Designing a minibinder against an ArsR-type helix-turn-helix protein

The target was an HTH arsR-type domain-containing protein from Pseudomonadota, possibly just one domain of it. The binding site ran along its last helix and into the C-terminal tail, with a small contribution from the N-terminal helix.

Target sequence: MKTNEIAKILAELGNETRLEIFRLLVKVGMPGISIGEIGKRMSLPASTLAFHLKGLMAAELITQEKSGRTVMCCANLSTLTYVIHVLATECCIEQKELVND

The starting design was a helical minibinder of 94 residues: SRRIRRLRRRARRLLREAEETGDPQLARRAMYDFQSDDAVLEELKEKAKNPSVAIEMAKSSLEIASIKSKRKLSKSDYERLIELLEKQASLLLQ

Structure prediction before any mutation:
Amino acid sequence: MKTNEIAKILAELGNETRLEIFRLLVKVGMPGISIGEIGKRMSLPASTLAFHLKGLMAAELITQEKSGRTVMCCANLSTLTYVIHVLATECCIEQKELVND
Amino acid sequence: SRRIRRLRRRARRLLREAEETGDPQLARRAMYDFQSDDAVLEELKEKAKNPSVAIEMAKSSLEIASIKSKRKLSKSDYERLIELLEKQASLLLQ
């Protein structure tokens, strides 16, 4: 089942616009930036931005927190670390030793 | 959590046995059994919300894979695997 999870995460980041949004949020760090600010910096219409943020949220690549009337977005690096960890963990478990003797 | 502590103890014991017997496959299995456990994966998702933990977990997982990919493991390789196991467990238990 890890394959399905990881495939969905990677498919979301395989879109250039969502990747650029994710990269922006990684650069910004905590406590993130508002949806409005993302829209300004990415030059995206609100409806287009909302569509992309839904995909990133569903893949747990970003988090959103309300602060009053403002929604702050942050990158969620744990999702990327999960992908790296799972794939690296599988390394070489079926590797065979050299037969010298 | 108690499960992660038990998994760490078992992995550490198996890595020491792998070092003593020169058995790299035992070491690969020991690390795999720890790192793939659902309790470890759940705690990783939670603790790696902290960016420095996320980075340290990712780096250690890649280093473990690099060591596991060698056909032969030196004594320092086994010792490094134990050190990396302890680092990952510490990050998950903090």

Binder helices 2, 3 and 4 gathered around the target's last helix, meeting target residues T81, Y82, I84, H85 and T89. Helix 2, the end of helix 4 and the loop after it also reached the tail. All structures and binding outcomes here were computed predictions, with no experiment behind them.

Each mutant carried a few replacements in the binder and was compared with the baseline, the best design up to that point.

1. M57→F and K68→M, both in helix 4, greatly reduced predicted binding. M57 had only grazed target T81 and H85, while K68 had hydrogen-bonded to the backbone of target T89 and C91. Methionine cannot donate such bonds, but the mutant could not be placed reliably on the target, so the cause remained open.

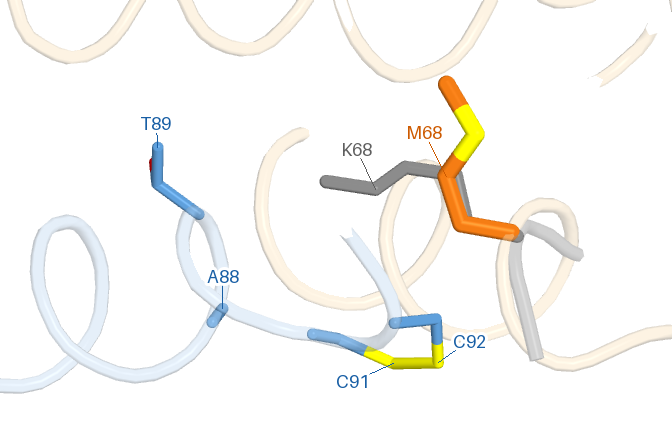
K68→M beside target A88, T89, C91 and C92, with the old side chain gray, the new one orange and target residues blue. Only one of the repeated predictions is pictured each time, with dashes for its possible hydrogen bonds; the text follows the consensus of the predictions, so the two can differ.

2. With R29→M in helix 2 and A58→Q and L62→V in helix 4, predicted binding was essentially unchanged. M29 lay against target I93 as the arginine had. Q58 kept the contact with target I84 and added a hydrogen bond to T81, but the shorter V62 drew back from I84, and binder A54 lost its contacts with target L77 and T81. Gains and losses may have cancelled, and the starting design remained the baseline.

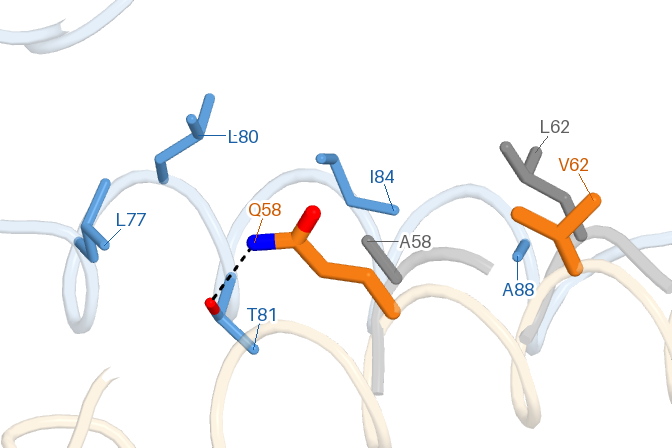
A58→Q and L62→V with target L77, L80, T81, I84 and A88.

3. The mutant combining L44→F in helix 3 with P51→M and A54→G in helix 4 was predicted to bind better. F44 covered target T81, Y82 and H85, as leucine had, but offered a broader, aromatic surface to the tyrosine and histidine rings. M51 rested on target L77, which proline had hardly reached, while G54 gave up alanine's contact with L77 and its backbone hydrogen bond to T81. Better nonpolar packing was a plausible explanation, though no replacement was tested alone. All three were carried into the new baseline.

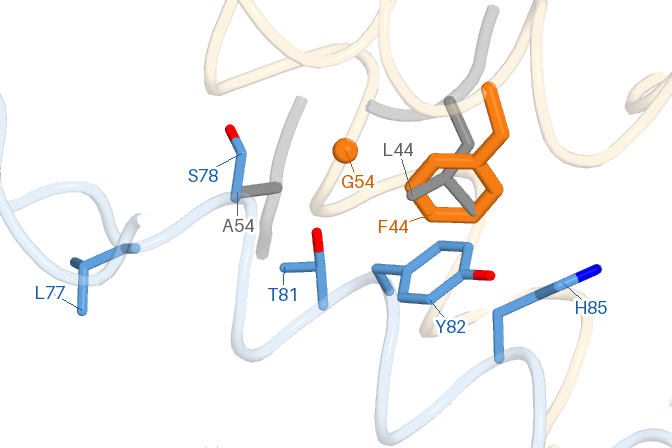
L44→F and A54→G with target L77, S78, T81, Y82 and H85.

4. Pairing E43→R with F44→L in helix 3 gave a mutant predicted to bind more weakly. Position 43 made no lasting contact as either residue. Leucine at 44 still met target Y82 and H85 but lost T81. This suggested that the larger ring filled the patch better, although the charge reversal next door could also have mattered.

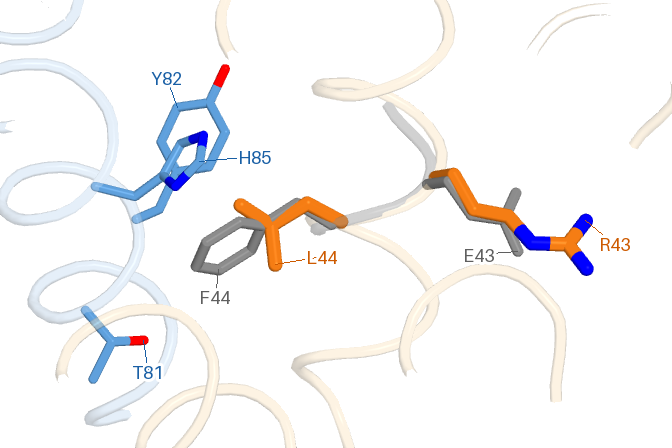
F44→L and E43→R with target T81, Y82 and H85.

5. R29→W in helix 2 and S61→R in helix 4 made the design far less likely to bind, by the model. R29 had only brushed target I93, whereas S61 had hydrogen-bonded to target H85 in the middle of the interface. No dependable complex emerged. A long, charged arginine may not have fitted where serine did, but the tryptophan could not be ruled out.

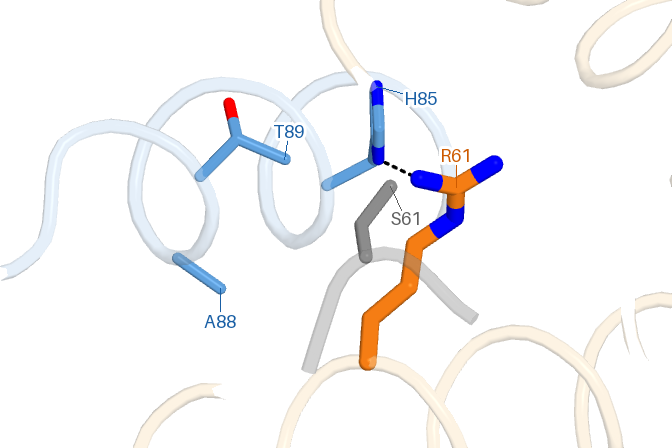
S61→R near target H85, A88 and T89.

6. Together, L41→F and K49→Q in helix 3 and K68→R in helix 4 were predicted to be strongly deleterious. L41 had leaned on target Y82, K49 had no stable partner, and K68 had bonded to the backbone of target T89 and C91. The replacements at 41 and 68 kept the general chemistry but added bulk. With the mutant's placement uncertain, contacts could not explain the drop.

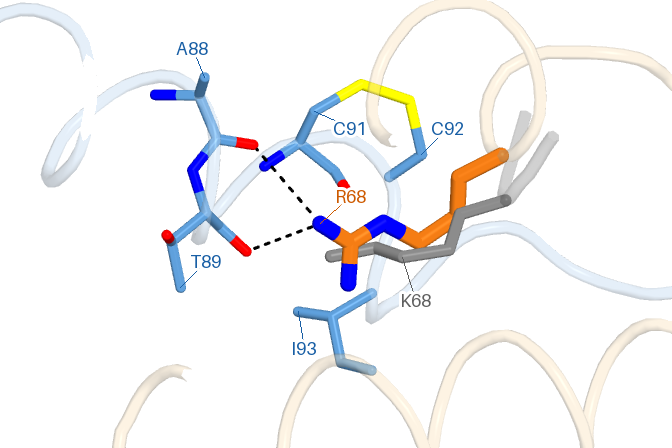
K68→R with target A88, T89, C91, C92 and I93.

7. Predicted binding was sharply reduced by I55→D in helix 4, K70→E in the following loop and Q88→H in helix 5. The old residues had only skimmed target T81, Q95 and H85, respectively. E70 and H88 did much the same, but D55 lost touch. Nearby, binder A58 came away from target T81 and I84, and binder A48 lost its backbone hydrogen bond to target S78. A carboxylate beside this largely nonpolar patch may have unsettled its neighbours.

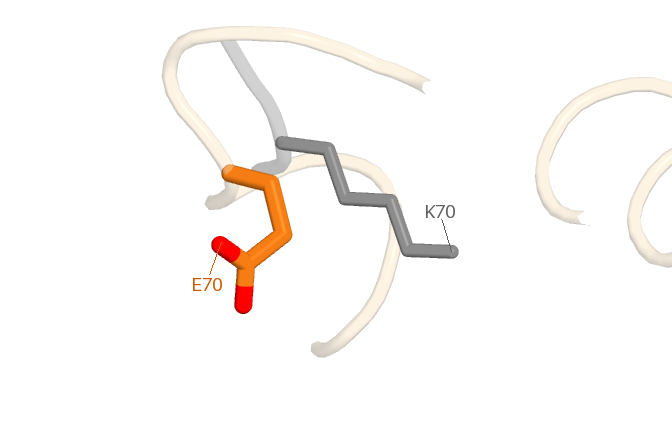
K70→E, with no target residue close enough to be drawn.

8. The mutant with R28→Q in helix 2 and L62→Y and K68→H in helix 4 was predicted to bind far worse. R28 had lain along target C92 and Q95 and formed a salt bridge with E97. L62 had covered target I84, and K68 had held the target backbone at T89 and C91. The model found no convincing arrangement for the mutant, so the effects of these changes could not be separated.

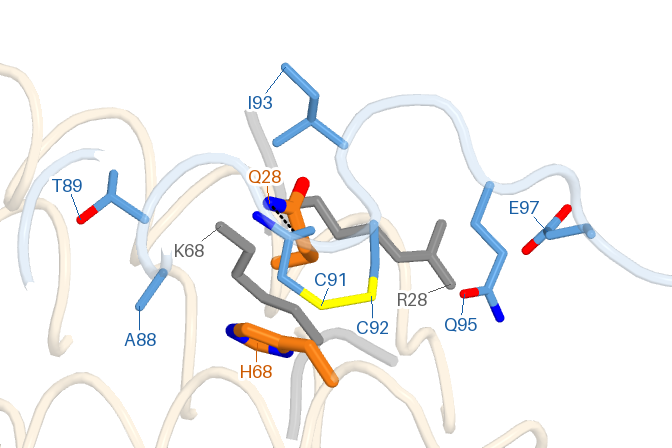
R28→Q and K68→H with target residues including T89, C91, C92, Q95 and E97.

9. S36→G in helix 2, with L41→M and F44→P in helix 3, greatly reduced predicted binding. S36 had made only a glancing contact with target T89, but L41 and F44 had both pressed on target Y82. No reliable complex was obtained. Proline removes the aromatic ring and a backbone hydrogen-bond donor, and glycine also destabilizes helices, so the binder's own structure may have suffered.

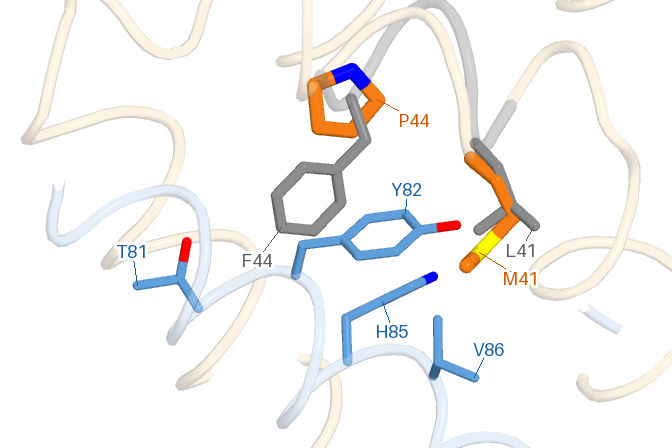
L41→M and F44→P laid onto the earlier design's pose, with target T81, Y82, H85 and V86.

10. I55→F and L62→I in helix 4, plus K72→R in the loop, were predicted to be neutral. F55 reached target L77 and T81, I62 preserved the packing on target I84, and R72 made fuller contact with target D101. The added contacts lay at the rim and brought no clear advantage, so the replacements were not kept.

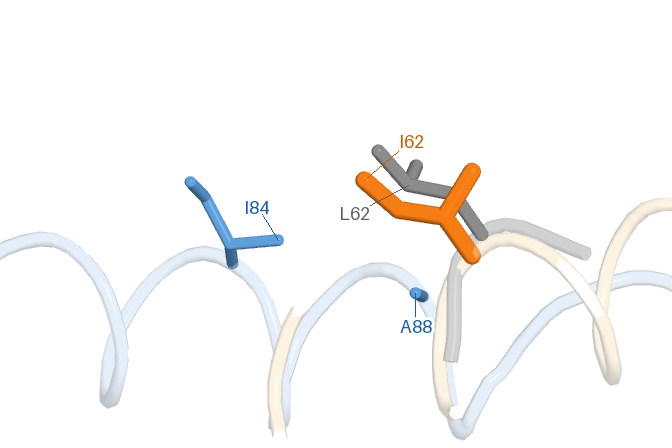
L62→I beside target I84 and A88.

11. With A58→K and L62→F in helix 4 and R71→E in the loop, the design was much less likely to bind, by the model. A58 and L62 had shared target I84, with A58 also against T81, while R71 had only grazed target Q95 and E97. The mutant had no trustworthy placement. Glutamine had been tolerated at 58, so length alone seemed an unlikely cause. A charge there, or a ring at 62, may have suited the I84 patch poorly.

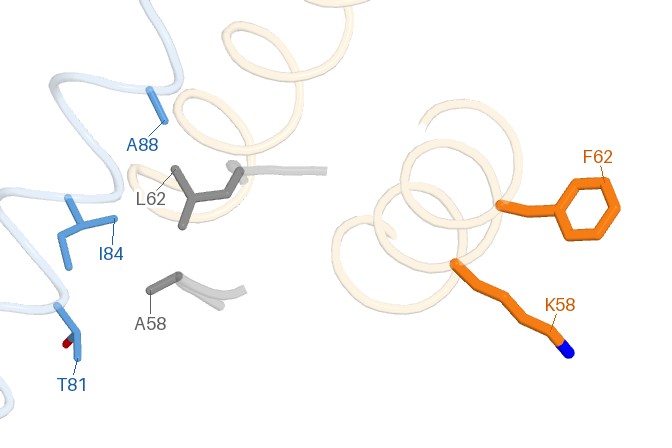
A58→K and L62→F laid onto the earlier design's pose, with target T81, I84 and A88.

12. R28→I in helix 2 and K68→W in helix 4 produced a mutant predicted to bind more tightly. I28 exchanged arginine's contacts, including the salt bridge to target E97, for packing on target I93. W68 gave up lysine's hydrogen bonds and lay against target C91 and C92. Farther along the tail, binder P24 met target L98, and binder A18 and E19 gained backbone hydrogen bonds to target N100, although bonds to target I93 and Q95 were lost. The start of the tail is hydrophobic and apparently suited this nonpolar pair. Both replacements joined the baseline.

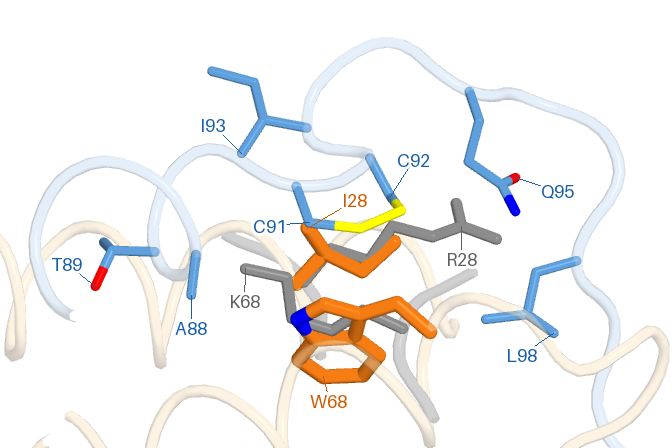
K68→W and R28→I with target residues including C91, C92, I93, Q95 and L98.

13. P24→S in helix 2 and L73→F in the loop were predicted to be highly deleterious. P24 had sat against target L98 and V99. L73 had also touched L98, while its backbone paired with that of target V99 and D101. Neither new residue kept a steady contact, and the bonds from binder A18 and E19 to target N100 disappeared too. The end of the tail seemed to have lost its seat.

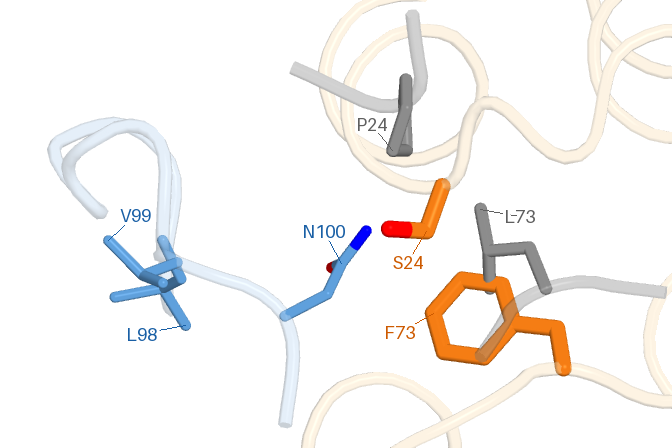
L73→F and P24→S with target L98, V99 and N100.

14. Predicted binding fell steeply with I28→T in helix 2 and A65→V in helix 4. I28 had rested on target I93, and A65 on target C91. The model could not settle on a complex. Threonine offers less nonpolar surface, and branched valine needs more room than alanine, so either might have spoiled the fit at the start of the tail.

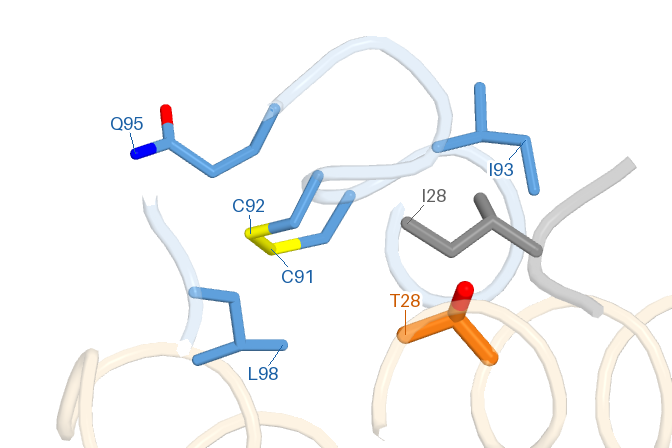
I28→T with target C91, C92, I93, Q95 and L98.

15. The mutant carrying Q35→Y in helix 2, L41→D in helix 3 and R71→N in the loop was predicted to bind far more weakly. Q35 had spanned target H85 and T89, L41 had met target K2 and Y82, and R71 had paired backbones with target V99. No credible placement remained. Aspartate is a poor substitute for leucine against an aromatic ring, and tyrosine at 35 may have crowded its site.

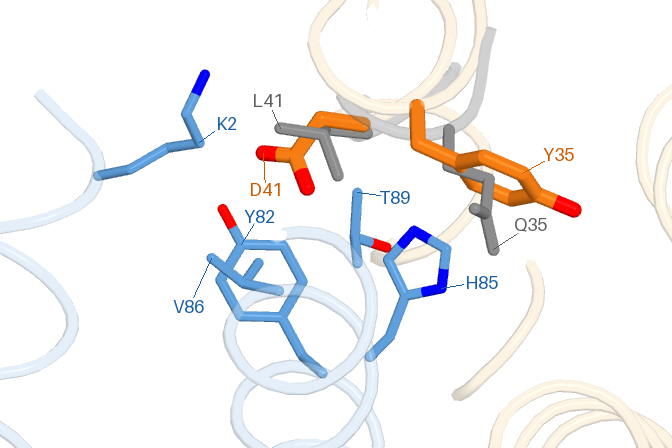
L41→D and Q35→Y laid onto the earlier design's pose, with target K2, Y82, H85, V86 and T89.

16. F44→V, K45→R and A48→Q, all in helix 3, left predicted binding much reduced. V44 kept target Y82 but no longer reached T81 or H85. R45 lost the salt bridge to target E5 despite retaining the charge, and binder Q35 lost its hold on target H85. Q48 added contacts with target S78 and Y82, which evidently did not compensate.

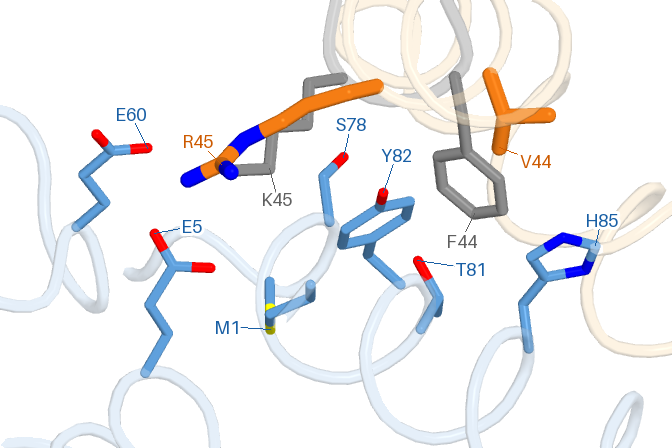
F44→V and K45→R with target residues including E5, S78, T81, Y82 and H85.

17. Combining Q35→E in helix 2, F44→L in helix 3 and Q88→Y in helix 5 gave a design predicted to bind much worse. E35 and L44 kept their predecessors' partners, and Y88 even gained a hydrogen bond to target H85. These local contacts did not explain the result. Elsewhere, backbone hydrogen bonds to target S78 and N100 vanished while new contacts formed with T81, hinting that the binder had shifted.

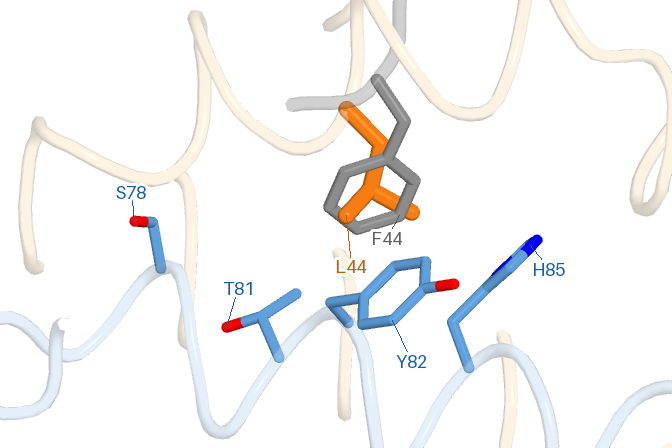
F44→L with target S78, T81, Y82 and H85.

18. F44→L in helix 3 with S61→L in helix 4 was far less likely to bind, by the model. F44 and S61 had both contacted target H85, the serine through a hydrogen bond that a leucine side chain cannot make. The mutant could not be positioned reliably. Because other designs with L44 had still formed a modelled complex, position 61 was the likelier cause.

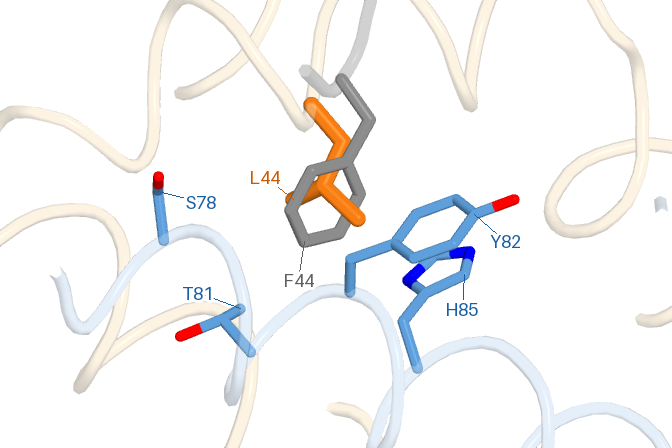
F44→L beside target S78, T81, Y82 and H85.

The best design overall was mutant 12, which carried R28→I, L44→F, P51→M, A54→G and K68→W. It was predicted to bind far better than the starting design, and its interface was modelled with confidence.

Final sequence: SRRIRRLRRRARRLLREAEETGDPQLAIRAMYDFQSDDAVLEEFKEKAKNMSVGIEMAKSSLEIASIWSKRKLSKSDYERLIELLEKQASLLLQ

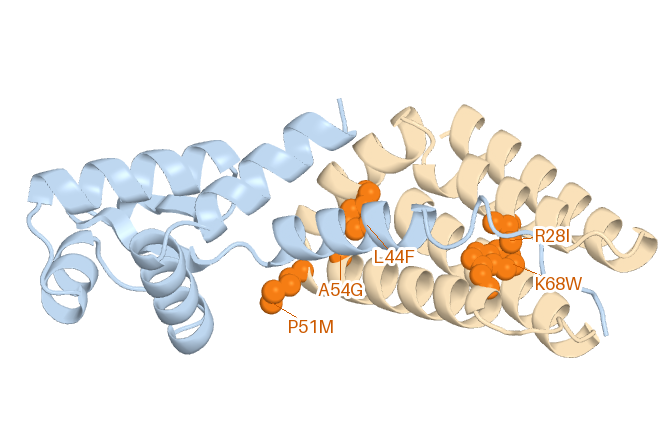
The whole final complex, with the target pale blue, the binder pale orange and the side chains that differ from the start as orange spheres.

Along the target's last helix, the predictions favored nonpolar packing with a few well-placed polar groups. Binder F44 covered target T81, Y82 and H85, supported by leucine at 41 against Y82 and methionine at 51 against L77. A small serine at 61 hydrogen-bonded to target H85, Q35 lay across H85 and T89, and K45 paired with target E5. Against target I84, uncharged residues at 58 and aliphatic ones at 62 were accepted.

At the tail, the predictions favored the hydrophobic pair I28 and W68, with a small alanine at 65, around target C91 to I93. Binder P24 and L73 seated target L98, and the backbone of binder residues 71 and 73 paired with the tail's far end.

The changes to avoid, by these predictions, were smaller residues or proline at 44, large side chains at 61, aromatic rings at 62, new charges at 41, 55 or 58, and disturbance of the 24 and 73 pair. Every mutant combined replacements, so each of these single-position preferences remained an inference.